The target was a Rap1a immunity protein domain-containing protein from Hyphomicrobiales.

Target sequence: MLQVKTLALASLIALSATQGYAQSQPEPSPQMAEFFAFDREAQEAFIGNGINMIGVVASQTASDIARCMNSWYSADSESQREKHAEIIDAMRRLPQYQPAAIVLAVVEKHCGKFERDE

Starting nanobody binder, numbered sequentially along the chain: QVQLQESGGGLVQAGGSLRLSCTASGRTFGTNAMGWFRQAPGKDREFVAAINWFGDFTDNAGSVKGRFTISRDNAKNTVYLQMNSLKPEDTAVYYCAASRFFFSNSPDQYQYWGQGTQVTVSS

The predicted pose of the binder on its target:
């Protein structure tokens, strides 16, 4: 009984380690794999720069989104670190997307979607 | 790498107007959001107004909304604060600040600060 359960668990773990993780979870995009290779400081800089660029565009095209972004992201340094952590967690759950796409999706989740062509 | 100098402060009677200027020197003015903050004696520094680097996105503190207008002239590397209908409670040192972020009302997000200019509103 114990030996059979132990053997079955070891076989499942070994199979998962060699094949199942690639098949049972989304494979990281090349850009996301590159992002995960950055250290934390570089990851947070990437995210901050992406949010800043979204803010540049929003301040000219979607002022309600830009005002929300100021309240949501720019309040203080502690709030910024919390938002970086939220975005990194989202990247870990959705590794098949590009990092910039996750940054935008999180901003839109909190501050509203940019208008799209119909 | 941005150096800021305020000017235009002084003594003015209640109900009067004053225009503050802040001239940037150094590398790039036109890529910074700009802000005005003020500090009265014994009080914390508070947000007054901010403007994005293009000049088309602004915000004001509720206490000055409708009375103060922030603007910028990127050709002159200058940001302005037009202060109308001044009240004694507007008395403070006014600081110009620049941020590398696109826009912020928070002093924590401003990396470059001027030395300040005194505004005194007499009753």

All structures and binding outcomes described here were predicted by computation, not measured.

In round 1, the binder with N105Q was predicted to underperform the running best, the starting design, by a wide margin. Binder N105, in the CDR3 loop, had only grazed target N70, and with glutamine there the binder could not be placed reliably on the target. Glutamine keeps the amide but adds a methylene group, so the extra reach may have been hard to accommodate.

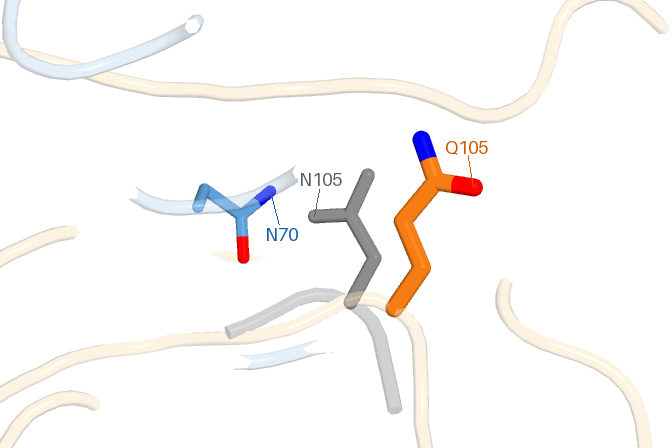
N105Q laid onto the earlier design's pose, with the old side chain in gray, the new one in orange and target N70 in blue. Here and below, any dashes link polar atoms that lie close in one sampled model; a bond that most other predictions lack is treated as absent in the text.

In round 2, D59N appeared to compromise predicted binding severely. Binder D59, in the CDR2 loop, had made slight contact with target R67, whereas the variant had no dependable binding position. Asparagine has nearly the shape of aspartate without its negative charge, which suggests that attraction to the positive arginine mattered even without close packing.

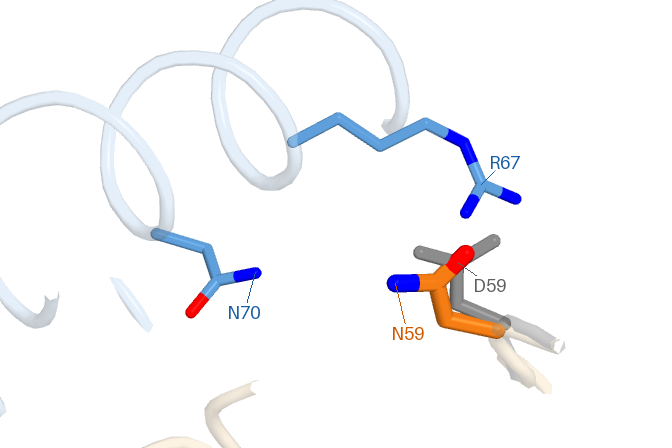
D59N laid onto the earlier design's pose, beside target R67 and N70.

Following F57R+N105H in round 3, the modelled complex showed impaired binding. Binder F57, in CDR2, had rested against target S59, S63, A66 and R67, while binder N105 had brushed target N70. The variant's placement was uncertain. Trading an aromatic ring for a positive charge near target R67 could have cost packing and added repulsion, but the histidine may have contributed too.

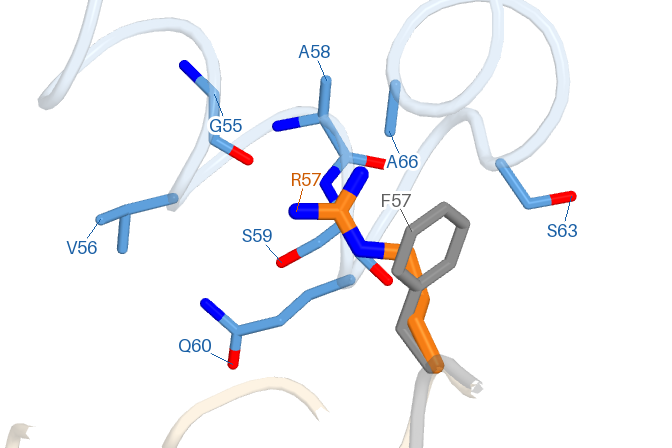
F57R laid onto the earlier design's pose, near target residues including S59, Q60, S63 and A66.

In round 4, F101L+S106G greatly weakened predicted binding. In CDR3, binder F101 had lain against target I51, N52, Y73 and S74, and binder S106 had hydrogen-bonded to the backbone of target A75. No trustworthy arrangement emerged for the variant. Leucine lacks the broad, flat ring and glycine lacks the hydroxyl, so either loss could have been responsible.

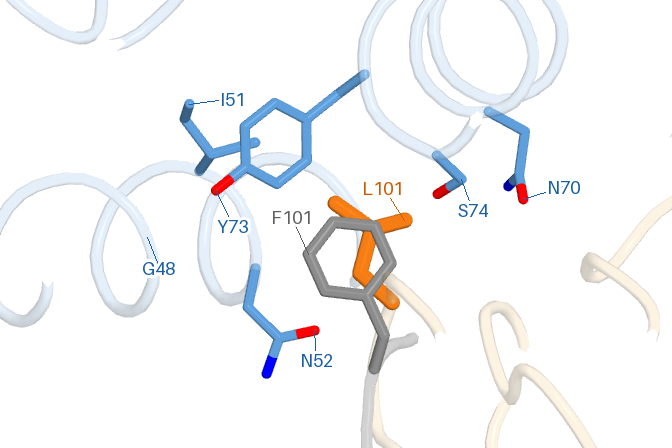
F101L among target residues including I51, N52, Y73 and S74.

Round 5 evaluated S106K, and the result was predicted to be a far looser binder than the running best. The serine had bonded to the backbone of target A75, but the lysine variant could not be positioned with any certainty. A long, charged side chain was probably a poor replacement for a small one lying so near the target's main chain.

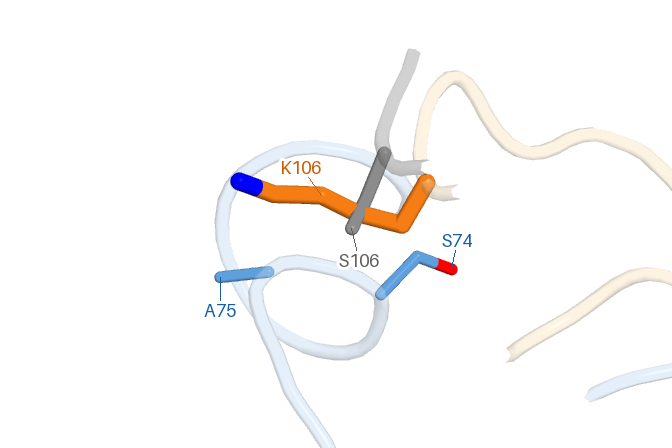
S106K beside target S74 and A75.

With F54T+D59W in round 6, the computed interaction was badly undermined. Binder F54, in CDR2, had leaned on target Q60, and binder D59 had lain at the edge of target R67. The variant found no convincing fit. It had lost a ring at one site and exchanged a charge for a bulky ring at the other, and these effects could not be separated. The starting design remained the running best.

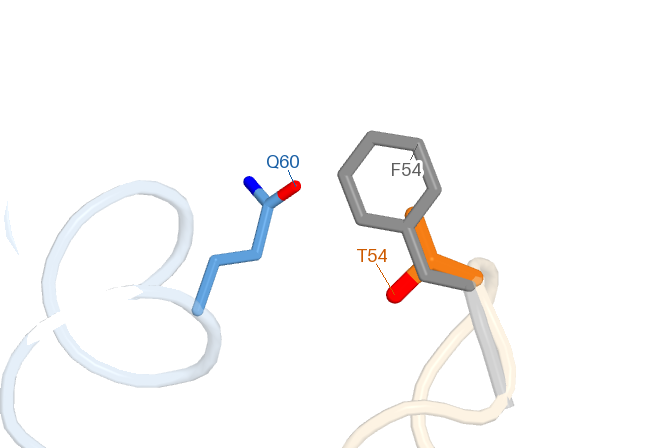
F54T laid onto the earlier design's pose, next to target Q60.

In round 7, the binder with D56N+R100T was predicted to outbind the running best. In CDR2, binder D56 had only skimmed target S59 and Q60, whereas N56 hydrogen-bonded to Q60. In CDR3, binder R100 had scarcely reached target N52, whereas T100 formed a backbone hydrogen bond with it. Asparagine can both donate and accept hydrogen bonds, which suits a glutamine partner, and the compact threonine may have let the loop settle closer. Neither could be credited alone, and both were carried forward.

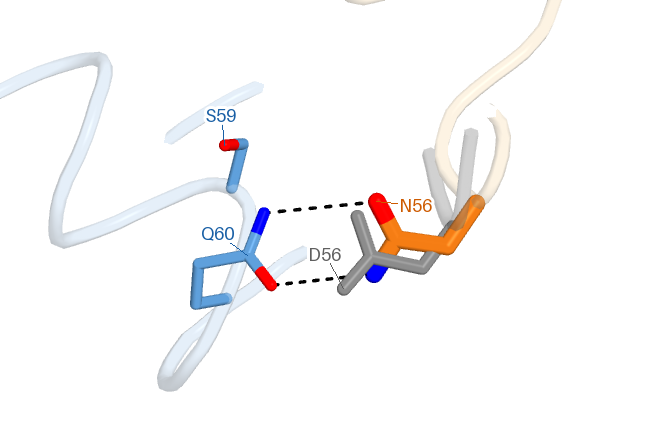
D56N beside target S59 and Q60.

In round 8, F101Y appeared to compromise modelled binding heavily. In the new running best, binder F101 had pressed against target N52 and Y73, but with tyrosine the binder's position became unclear. The only addition was a hydroxyl at the tip of the ring, so the site probably lacked either the room or a hydrogen-bonding partner for it.

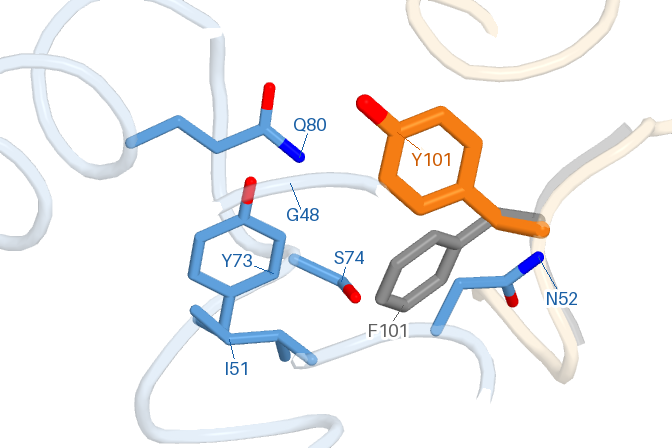
F101Y among target residues including I51, N52, Y73 and Q80.

Following F54Y+F102L in round 9, the complex showed sharply impaired predicted binding. Binder F54 had rested on target Q60. Binder F102, in CDR3, had covered target G55, V56 and S59 and made a backbone hydrogen bond to target N52. The variant yielded no reliable complex, and this round alone could not distinguish the added hydroxyl from the lost ring.

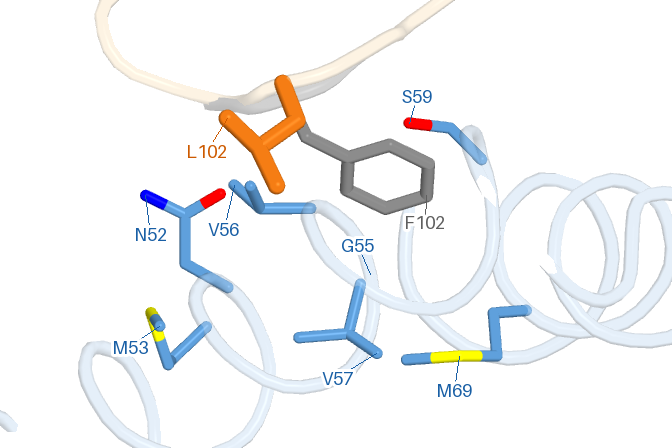
F102L laid onto the earlier design's pose, near target residues including N52, G55, V56 and S59.

In round 10, F102L alone greatly weakened predicted binding. The contacts with target N52, G55, V56 and S59 again gave way to an uncertain placement. Glycine leaves a shallow patch on a helix, and a flat ring plausibly covered target G55 better than a branched leucine could. This substitution was enough to account for the previous result, leaving the effect of F54Y unknown.

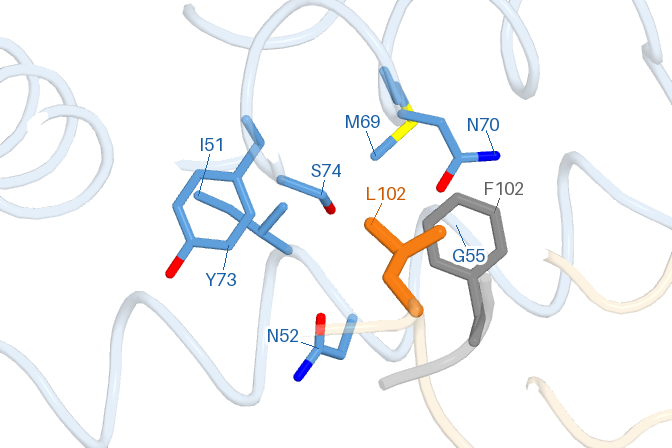
F102L among target residues including N52, G55, M69 and Y73.

Round 11 examined Q109K, which gave a binder expected to hold the target much more loosely than the running best did. Binder Q109, in CDR3, had hydrogen-bonded to target Q80, and the variant had no well-defined position. Two amides can pair as donor and acceptor in either direction. Lysine can only donate and also brings a charge, which may have spoiled the pairing.

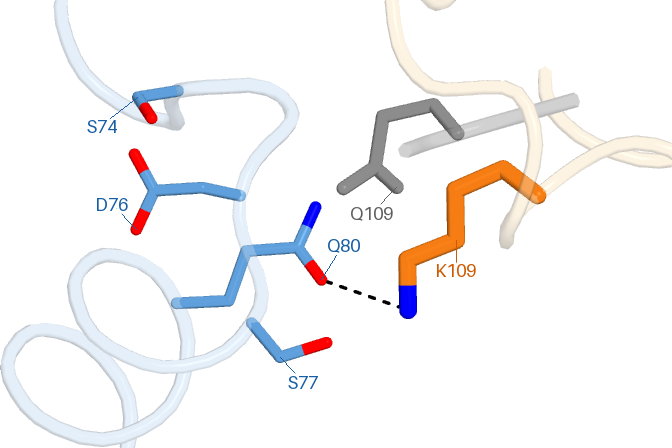
Q109K near target S74, D76, S77 and Q80.

Owing to T100H in round 12, the modelled interaction was strongly undermined. Binder T100 had made a backbone hydrogen bond to target N52, while the histidine variant could not be placed dependably. Size alone was an unlikely cause, since the starting design had accommodated arginine here. The rigid ring close to the backbone may instead have altered the shape of the loop.

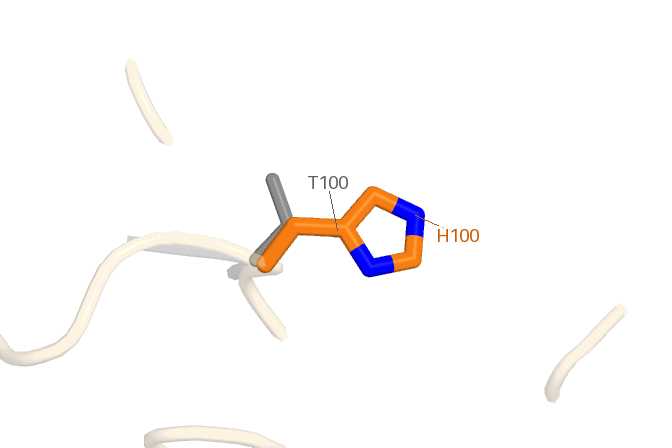
T100H, with no target residue close enough to be drawn.

In round 13, the binder with D108K was predicted to fall far short of the running best. Binder D108, in CDR3, had lightly touched target D76 and S77, and reversing its charge left no credible binding arrangement. Those faint contacts did not explain the loss, particularly as a lysine might have been expected to favor the nearby target aspartate.

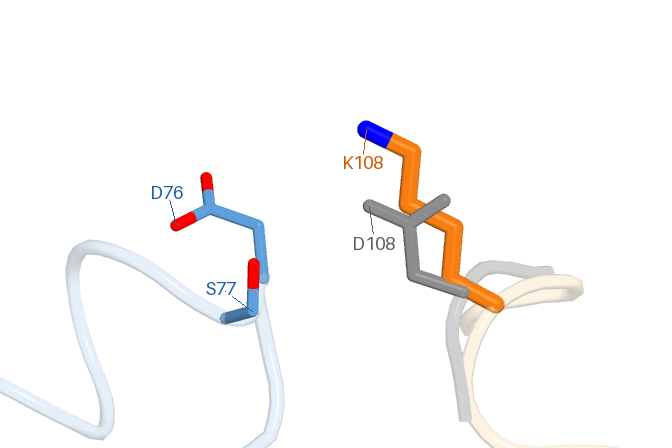
D108K beside target D76 and S77.

In round 14, N105T appeared to boost predicted binding. Where binder N105 had merely brushed target N70, T105 engaged it through both backbone and side-chain hydrogen bonding. Threonine holds its hydroxyl close to the main chain, so a short polar group seemed to suit this spot, consistent with the poor showing of the longer glutamine. N105T joined D56N+R100T in the running best.

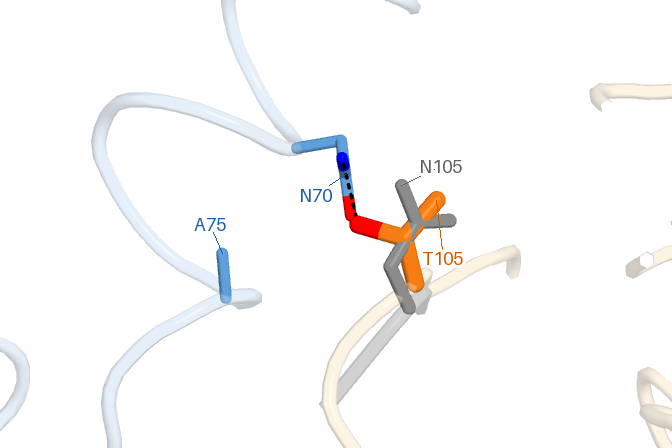
N105T beside target N70 and A75.

Following W53Q in round 15, the modelled complex showed improved binding. Binder W53, in CDR2, had lain against target V56 in the starting design, but by this stage it made no persistent contact with the target, and neither did glutamine. The contacts therefore did not explain the gain, although removing a bulky ring might have helped the loop indirectly. W53Q was carried forward.

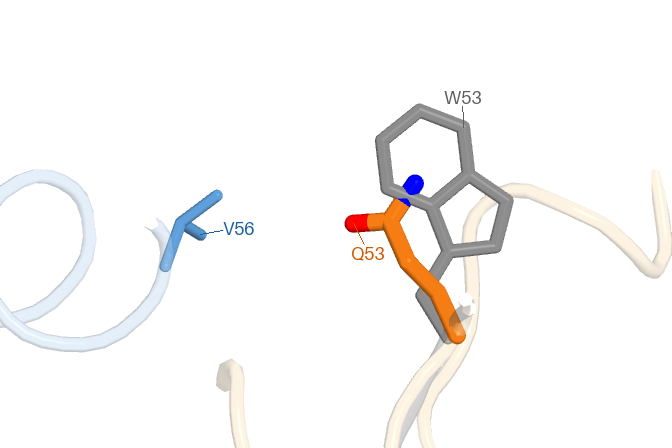
W53Q shown with target V56.

In round 16, T105Y weakened computed binding drastically. Binder T105 had been hydrogen-bonded to target N70, whereas the tyrosine variant had no secure placement. Tyrosine also carries a hydroxyl, but at the far end of a large ring. Together with the glutamine result, this suggested that position 105 needed a compact side chain as well as a polar one.

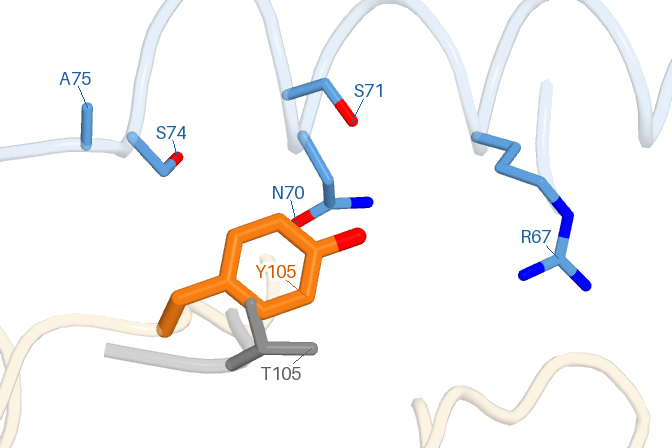
T105Y among target R67, N70, S71, S74 and A75.

Round 17 tested N56V+D108S, and the result was predicted to be a looser binder than the running best. Binder N56 had hydrogen-bonded to target Q60, and binder D108 had by now gained a hydrogen bond to target S77. Afterwards, V56 only grazed target S59, and S108 only skimmed target A75 and D76. Binder F101, F103 and S104 also lost packing or hydrogen bonds with target S74. Valine's side chain cannot hydrogen-bond and serine may have been too short, but their separate shares were unknown. Neither was kept.

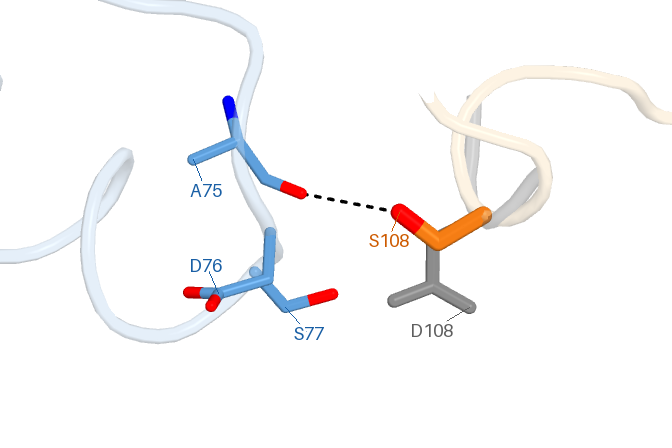
D108S near target A75, D76 and S77.

With N52E in round 18, the predicted interaction was severely undermined. The binder's own N52, in CDR2, had hydrogen-bonded to target S59, whereas glutamate simply rested against it. Binder N56 also lost its bond to target Q60, binder F57 its packing against target S59, and binder F103 its backbone bond to target S74. The longer, charged side chain may have shifted CDR2 enough to disturb CDR3 as well, and it was not retained.

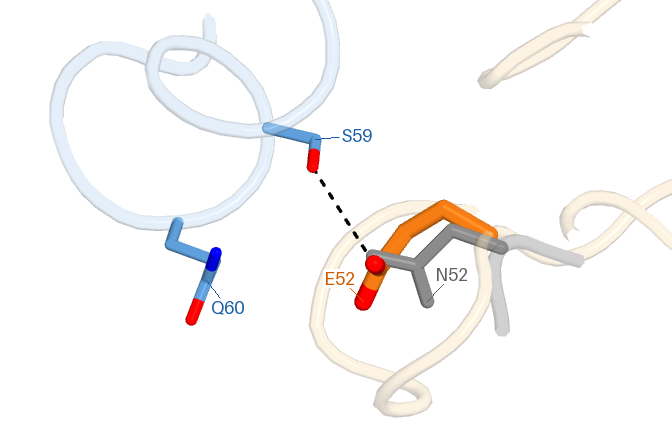
Binder substitution N52E beside target S59 and Q60.

The best design overall came from round 15 and carried W53Q+D56N+R100T+N105T. It was predicted to bind far better than the starting design, and its interface was modelled with confidence.

Final sequence: QVQLQESGGGLVQAGGSLRLSCTASGRTFGTNAMGWFRQAPGKDREFVAAINQFGNFTDNAGSVKGRFTISRDNAKNTVYLQMNSLKPEDTAVYYCAASTFFFSTSPDQYQYWGQGTQVTVSS

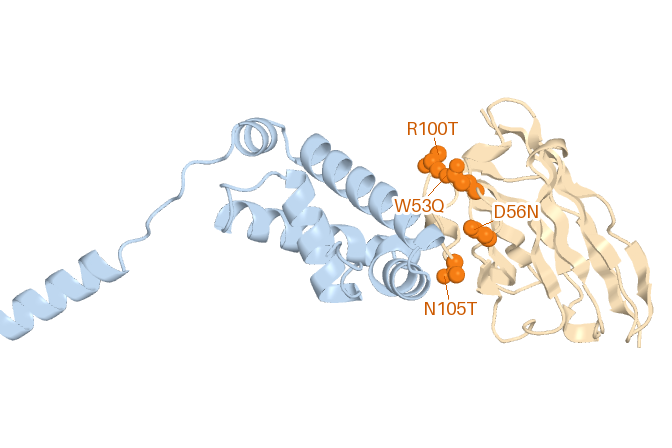
The whole final complex, with the target in pale blue, the binder in pale orange and the side chains changed by W53Q+D56N+R100T+N105T as orange spheres.

The predictions favored a binder that laid aromatic rings against the target's helices. In CDR3, F101 sat against target I51, N52, Y73 and S74, F102 against target G55, V56 and S59, and F103 against target N70. In CDR2, F54 met target Q60, and F57 spanned target S59, S63, A66 and R67. The case for phenylalanine was clearest at binder positions 101 and 102, since 54 and 57 were changed only alongside other positions and 103 was never varied.

Around those rings, the predictions favored polar residues of suitable reach. These were asparagine at binder positions 52 and 56 for target S59 and Q60, threonine at 100 and 105 for target N52 and N70, aspartate at 108 for target S77, and glutamine at 109 for target Q80. Small hydroxyl-bearing residues completed the interface, with binder T58 at target R67, S104 at target S74 and S106 at target A75. Aspartate was preferred at binder position 59, and glutamine over tryptophan at 53, despite little direct contact.

The changes to avoid in the binder, by these predictions, were tyrosine at 101, leucine at 102, histidine at 100, longer side chains at 105, glutamate at 52, loss of the charge at 59, and lysine at 106, 108 or 109. Even conservative substitutions were often predicted to be costly, so the favored binder kept its phenylalanines intact and refined the hydrogen bonding around them with compact, neutral side chains.